User: The binder covers a mostly helical surface of its target, a YlbF family regulator. How does this 81-residue minibinder sit there?

Target: MDVDSSARELGRLIAQTPEYKYYSQCAKDVDQDEETSRLLQNLKACEQEVMEAQKQGRDISEEMKAAYTRQLQEVQGKSMIKALIASQENYLKLMDKVNQRISEGIRDGAQSRIITNF

Starting binder: MSKKDKEQDNFLARVGIRSLRKLMYKMIGKGSIDKEEAEEYMKFAIDTLKDAEESDVDEELLKKLQRAVIQLIQFIFLFVD

Folding the sequences together gives this model.
């Protein structure tokens, strides 16, 4: 078994987890809801404007900050978004664990090679 | 450093953290990114970290942003095709 086939099998297993499946469903629900999708797109536009201003060294006006804060609060108040956020955090925690296990495996393999190189 | 400058730096850090997490969610959802996307996300992560470290951001926010950058970089390597 080589690295490529093992990595593909890991990806397949991740896609079968409850975390991935629930996140996928929550994301689909939000995408299909026009009001929620519009609010998210408005928030994204504000966020991009803030980040672009920062990149160019421009000040962020109080009006821009207020608009971002207002739109973020409106989005976060939606029950569908709360479910999506929770699902995203759970899926992210799963992926953190996956990354941790990969790091542990590399460390274990490197430790063995270091010993044999002596 | 003025109170206004610190408030702006903290605001930008919070926006940056949200942006970094959104990129991670996007990669997780797609399952892969191409090399052009990886370069774009890496540049964004490095620029965001540099800006925050050069600013007057609260220590707690800076730590949160640093963790998000590290996590994003790990995900870039995991998902780049």

Model: Its first helix runs from a target loop at Ile60, past Val50, Tyr68 and Glu47, to Tyr23 and Gln88. Its third helix meets the target's Leu92 and Met95. All structures and effects here are computed, and none rests on a binding measurement. Each mutant is compared with the reference, the best design so far.

User: In the binder's second helix, Phe44 rests against the target's Met51. What does Phe44→Ile do?

Model: Predicted affinity is essentially unchanged. Ile44 has no lasting target contact, while the binder's Tyr25 gains a hydrogen bond to the target's Gln88. The ring's contact seems dispensable, and the starting design remains the reference.

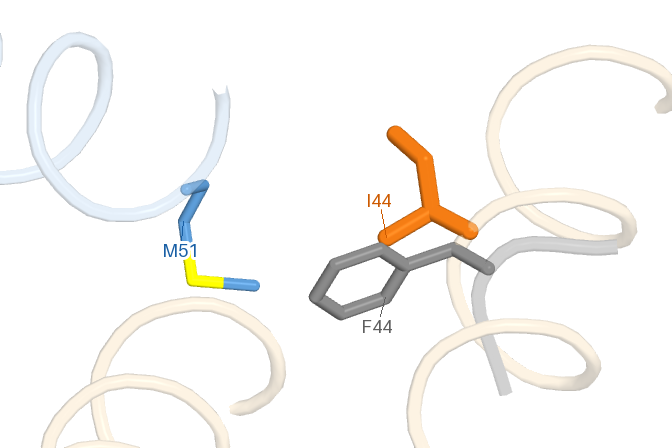
Phe44→Ile near Met51, with the old side chain gray, the new one orange and target residues blue. These views use one predicted model apiece and draw its polar contacts as dashes; some don't hold up in repeat predictions, and the text doesn't count them.

User: What about Phe11→Gln together with Gln74→Thr? Phe11 nestles among the target's Val50, Ile60, Lys65 and Tyr68, while Gln74 grazes its Asn99.

Model: Predicted affinity decreases sharply, and the pair is dropped. The mutant cannot be placed reliably on the target. Putting a polar amide in a largely hydrophobic site is a plausible cause, but the two mutations cannot be separated here.

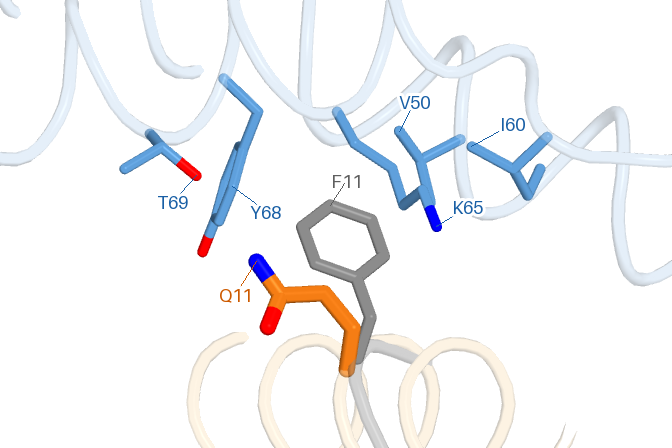
Phe11→Gln, overlaid on the earlier design's pose, with the target's Val50, Ile60, Lys65 and Tyr68.

User: Tyr25 makes a backbone hydrogen bond with the target's Tyr23 and leans on its Gln88. How does Tyr25→Arg fare?

Model: There is no appreciable change in predicted affinity, so the reference stands. Arg25 lies against the target's Tyr23 and Leu84 and hydrogen-bonds to Gln88. Its long stem and polar tip may offer a roughly even exchange for tyrosine.

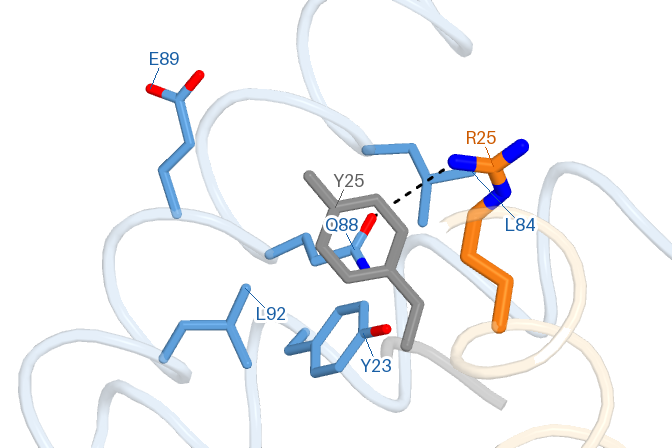
Tyr25→Arg beside the target's Tyr23, Leu84 and Gln88.

User: And Phe11→Thr alone, replacing the ring that sits among the target's Val50, Ile60, Lys65 and Tyr68?

Model: Predicted affinity decreases, and Phe11 stays. No dependable binding arrangement emerges. Threonine is probably too small and polar to cover that patch, and this time the loss traces to position 11 alone.

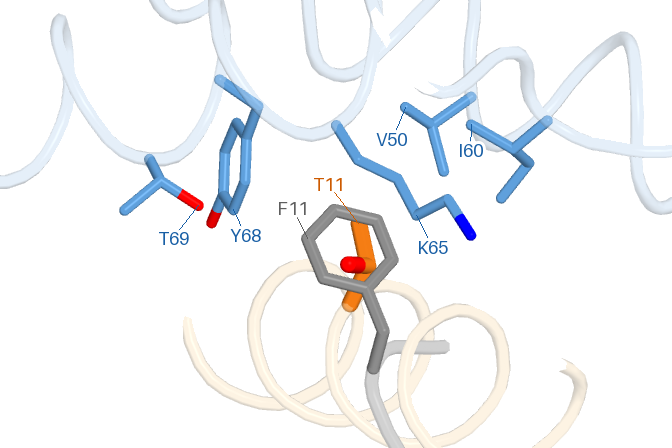
Phe11→Thr amid the target's Val50, Ile60, Lys65 and Tyr68.

User: Gly29, in the binder's first helix, has no persistent target contact. What happens with Gly29→Ala?

Model: Predicted affinity holds level, and the mutation is not kept. Ala29 also stays clear of the target, and the binder's Arg18 loses its packing against the target's Leu43. Alanine generally suits helices better than glycine, but no benefit shows here.

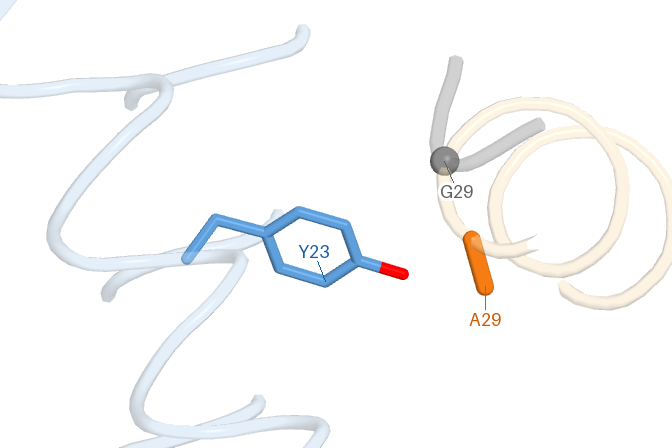
Gly29→Ala near the target's Tyr23.

User: Returning to Tyr25, with its contacts to the target's Tyr23 and Gln88, what does Tyr25→Gln give?

Model: About the same predicted affinity, leaving the reference as it is. Gln25 touches both residues and hydrogen-bonds to Gln88, which also gains a backbone hydrogen bond with the binder's Arg21. As arginine suggested, this position does not seem to need a ring.

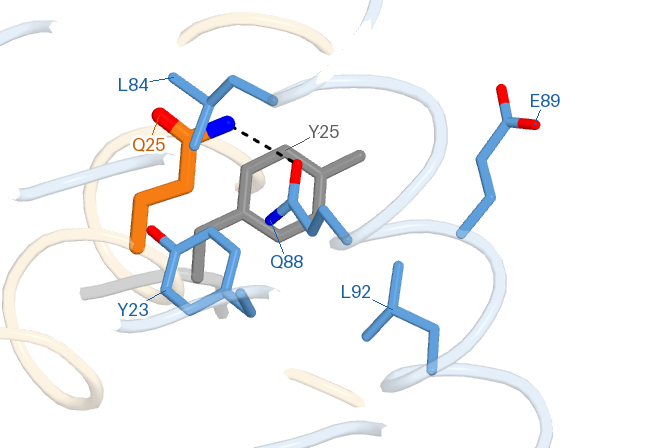
Tyr25→Gln with the target's Tyr23, Leu84 and Gln88.

User: Val15 fits against the target's Val50, Met51 and Tyr68. How does Val15→Leu compare?

Model: Predicted affinity barely moves, so valine is retained. Leu15 keeps Val50 and Tyr68 but trades Met51 for Glu47, while the binder's Phe11 slips off the target's Ile60. The larger side chain apparently redistributes packing without improving it.

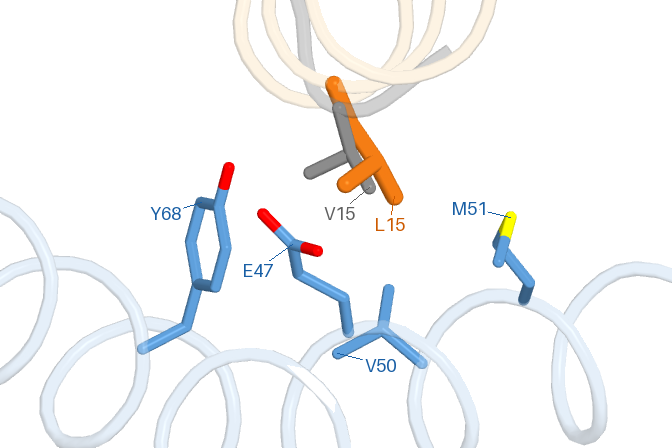
Val15→Leu among the target's Glu47, Val50, Met51 and Tyr68.

User: In the third helix, Leu78 contacts the target's Met95. What comes of Leu78→Asp?

Model: A large decrease in predicted affinity rules it out. The mutant has no well-defined position on the target. Burying a carboxylate against methionine would be costly, and aspartate may also weaken the binder's helix.

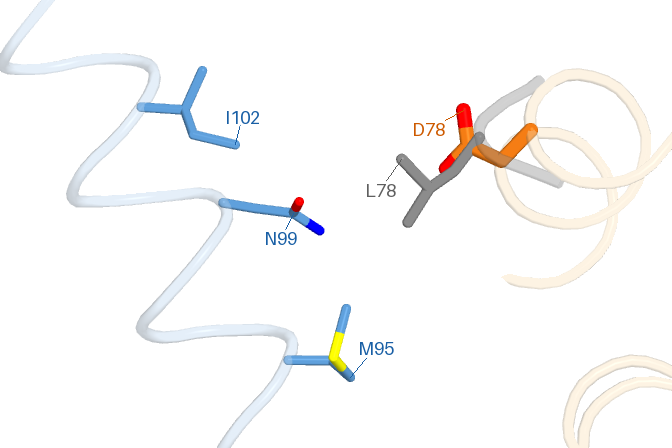
Leu78→Asp near the target's Met95, Asn99 and Ile102.

User: The binder's Asp51 only brushes the target's Gln54. What is the effect of Asp51→Glu?

Model: Predicted affinity stays where it is, as does the reference. Glu51 likewise just skims Gln54. Lengthening the side chain while keeping its charge probably matters little at the rim.

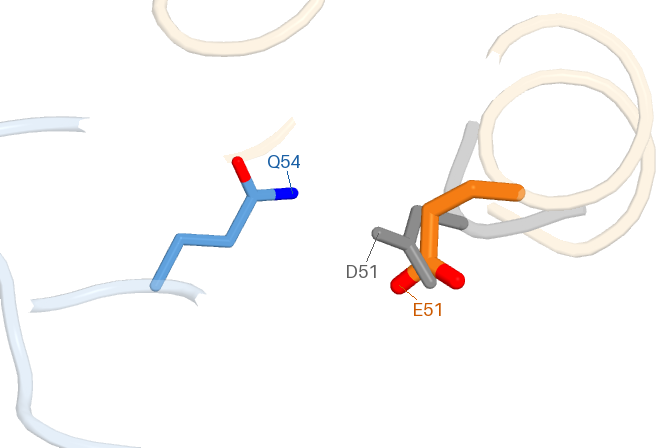
Asp51→Glu beside the target's Gln54.

User: And Arg21→His? Arg21 makes glancing contact with the target's Glu89 and Leu92.

Model: It leaves predicted affinity much the same and is not adopted. His21 holds no regular contact with the target, suggesting that arginine's charge contributes little in this design despite the nearby glutamate.

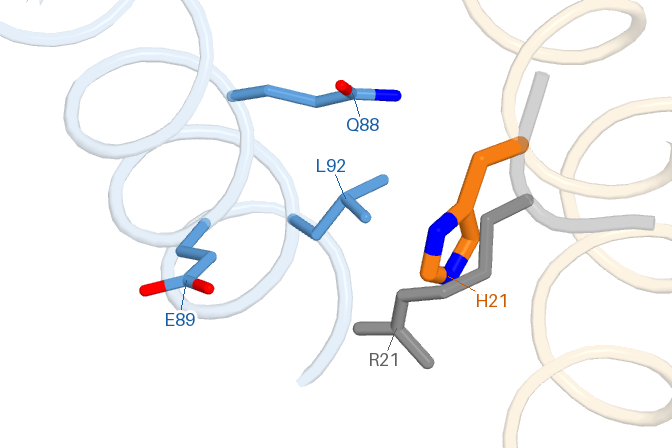
Arg21→His near the target's Gln88, Glu89 and Leu92.

User: Leu12 lies against the target's Gln54 and Ile60. What about Leu12→His?

Model: The change in predicted affinity is negligible, so leucine stays. His12 keeps both partners. The binder's Gln8 gains contact with the target's Asp59 and a hydrogen bond to the Ile60 backbone, while Arg18 loses the target's Leu43. This partly polar spot seems to accept either side chain.

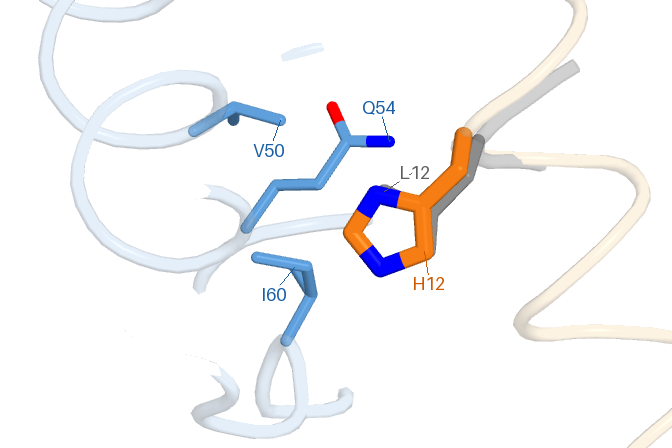
Leu12→His with the target's Val50, Gln54 and Ile60.

User: Ser19 scarcely reaches the target's Met51. What does Ser19→Arg do?

Model: Predicted affinity increases, and this mutant becomes the reference. Arg19 packs against the target's Glu47 and Met51, and the binder's Gln8 gains a hydrogen bond to the target's Ile60 backbone. Arginine probably helps by spanning a gap that serine cannot and bringing positive charge near a glutamate.

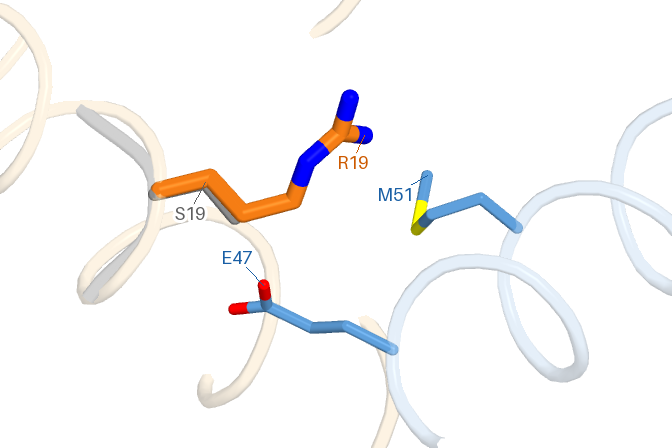
Ser19→Arg beside the target's Glu47 and Met51.

User: In this reference, Gln8 touches the target's Asp59 and Ile60 and has that backbone hydrogen bond, while Gly29 lightly meets its Tyr20 and Tyr23. How do Gln8→Trp and Gly29→Val fare together?

Model: Predicted affinity decreases steeply, and neither is carried forward. The binder's placement becomes uncertain. Tryptophan might crowd the target's loop, or branched valine might fit poorly where alanine was tolerated earlier. This mutant cannot tell those possibilities apart.

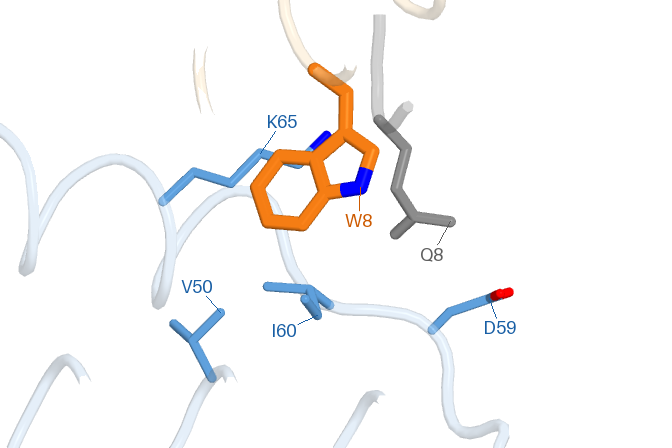
Gln8→Trp near the target's Asp59, Ile60 and Lys65.

User: Phe11 still sits among the target's Val50, Ile60, Lys65 and Tyr68. What happens with Phe11→Ala?

Model: The decrease in predicted affinity is large, so the Arg19 reference stands. Again no trustworthy complex emerges. Alanine is nonpolar and favors helices, so together with the glutamine and threonine mutants it suggests that the site needs hydrophobic bulk.

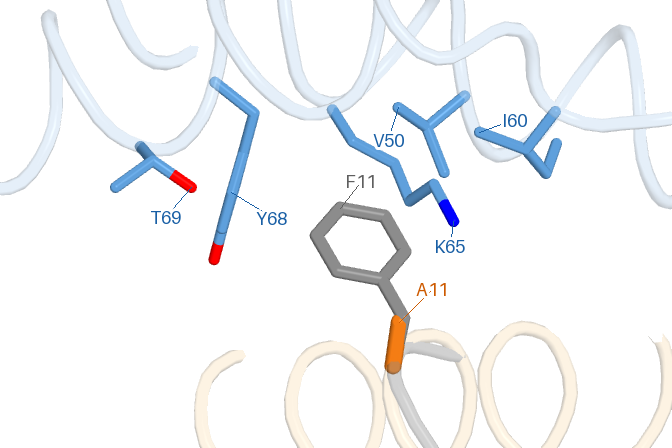
Phe11→Ala, overlaid on the earlier design's pose, with the target's Val50, Ile60, Lys65 and Tyr68.

User: What about Gln8→Glu, given that Gln8 contacts the target's Asp59 and hydrogen-bonds to its Ile60 backbone?

Model: Predicted affinity is little altered, and glutamine remains. Glu8 still packs on Ile60, but loses the hydrogen bond and puts negative charge near Asp59. That looks unfavorable, so the contacts do not readily explain the result. Exposure to water may soften the repulsion.

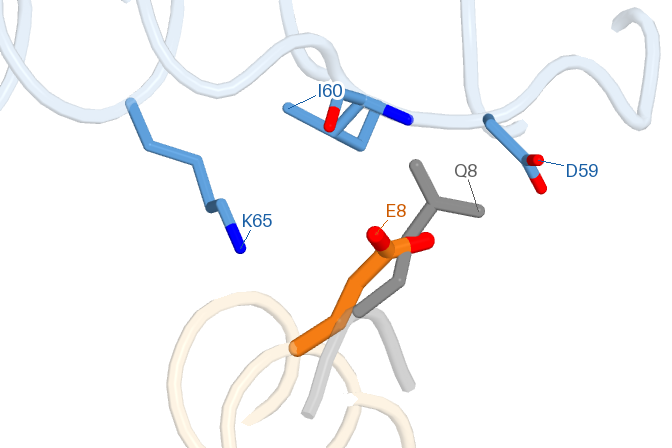
Gln8→Glu beside the target's Asp59, Ile60 and Lys65.

User: Tyr25 now packs on the target's Gln88 and Leu92, hydrogen-bonds to its Glu89 and keeps the backbone bond with Tyr23. Ile28 rests on the target's Tyr91 and Leu92. What do Tyr25→Ala and Ile28→Val do together?

Model: Predicted affinity increases greatly, making this the new reference. Ala25 keeps the backbone bond and touches the target's Leu84, while Val28 moves onto its Tyr20, Tyr23 and Ser24. Elsewhere, the binder's Arg21 gains a backbone hydrogen bond with Gln88, its Gln71 packs on Leu92, and its Phe75 exchanges Met95 for Tyr23.

Smaller side chains may let this end of the binder settle more snugly, which would fit the lack of gain from long arginine or glutamine at position 25. Neither mutation is tested alone, so the credit belongs to the pair.

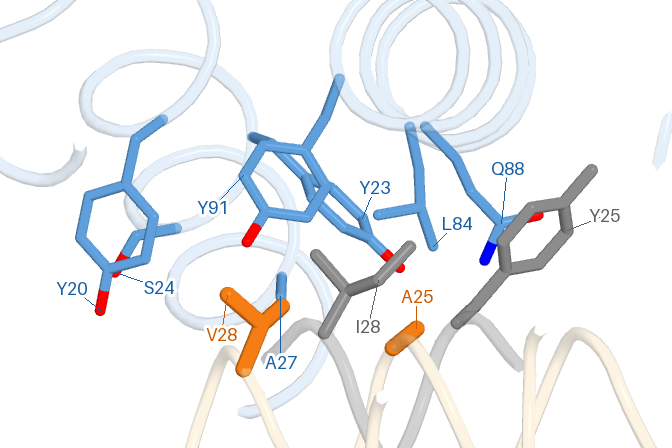
Tyr25→Ala and Ile28→Val with the target's Tyr20, Tyr23, Ser24, Leu84, Gln88 and Tyr91.

User: In that design, Lys22 makes only faint contact with the target's Lys44. How does Lys22→Leu turn out?

Model: Predicted affinity increases, and the mutation is kept. Leu22 packs against the target's Leu40. The binder's Val15 gains contact with Glu47, its Arg19 shifts from Met51 to Lys44, and its Phe44 meets Met51.

The likely benefit is a hydrophobic contact in place of two neighboring positive charges. In the starting design Lys22 forms a salt bridge with the target's Glu47, so this mutation might behave differently there.

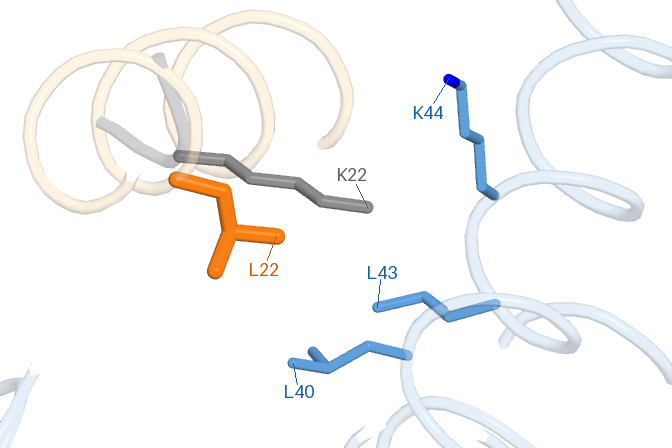
Lys22→Leu near the target's Leu40, Leu43 and Lys44.

User: Which design is best overall, and what does this target want from a binder?

Model: The best carries Ser19→Arg, Lys22→Leu, Tyr25→Ala and Ile28→Val. Its predicted affinity is far above that of the starting design, and its interface is modelled with confidence.

Final binder: MSKKDKEQDNFLARVGIRRLRLLMAKMVGKGSIDKEEAEEYMKFAIDTLKDAEESDVDEELLKKLQRAVIQLIQFIFLFVD

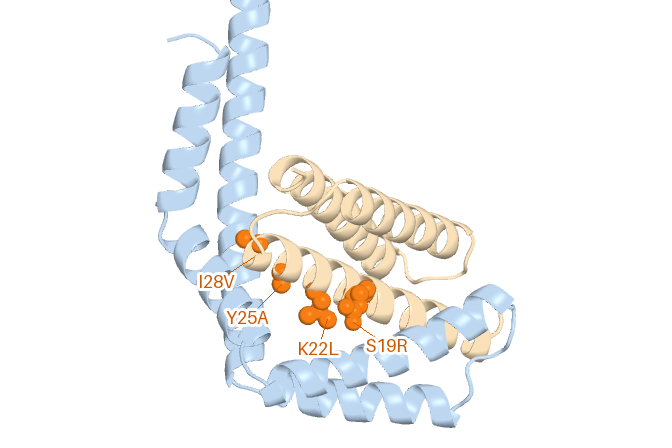
The final complex, with the target pale blue, the binder pale orange and side chains that differ from the start as orange spheres.

The predictions favor a large hydrophobic side chain at binder position 11, against the target's Val50, Ile60, Lys65 and Tyr68, supported by an aliphatic one at 15. Further along, they favor arginine at 19, which ends up in a salt bridge with the target's Glu47, and leucine at 22 against its Leu40. Small nonpolar residues at 25 and 28 do well as a pair around the target's Tyr23.

The final model also has the binder's Arg18 hydrogen-bonded to the target's Tyr68, its Arg67 paired with Asp96, and its Phe75 against Tyr23, Tyr91 and Leu92, though no mutant tests these positions. Binder positions 12, 21, 44 and 51 tolerate the substitutions tried.

The predictions argue against small or polar residues at binder position 11, aspartate at 78, and the combination of tryptophan at 8 with valine at 29.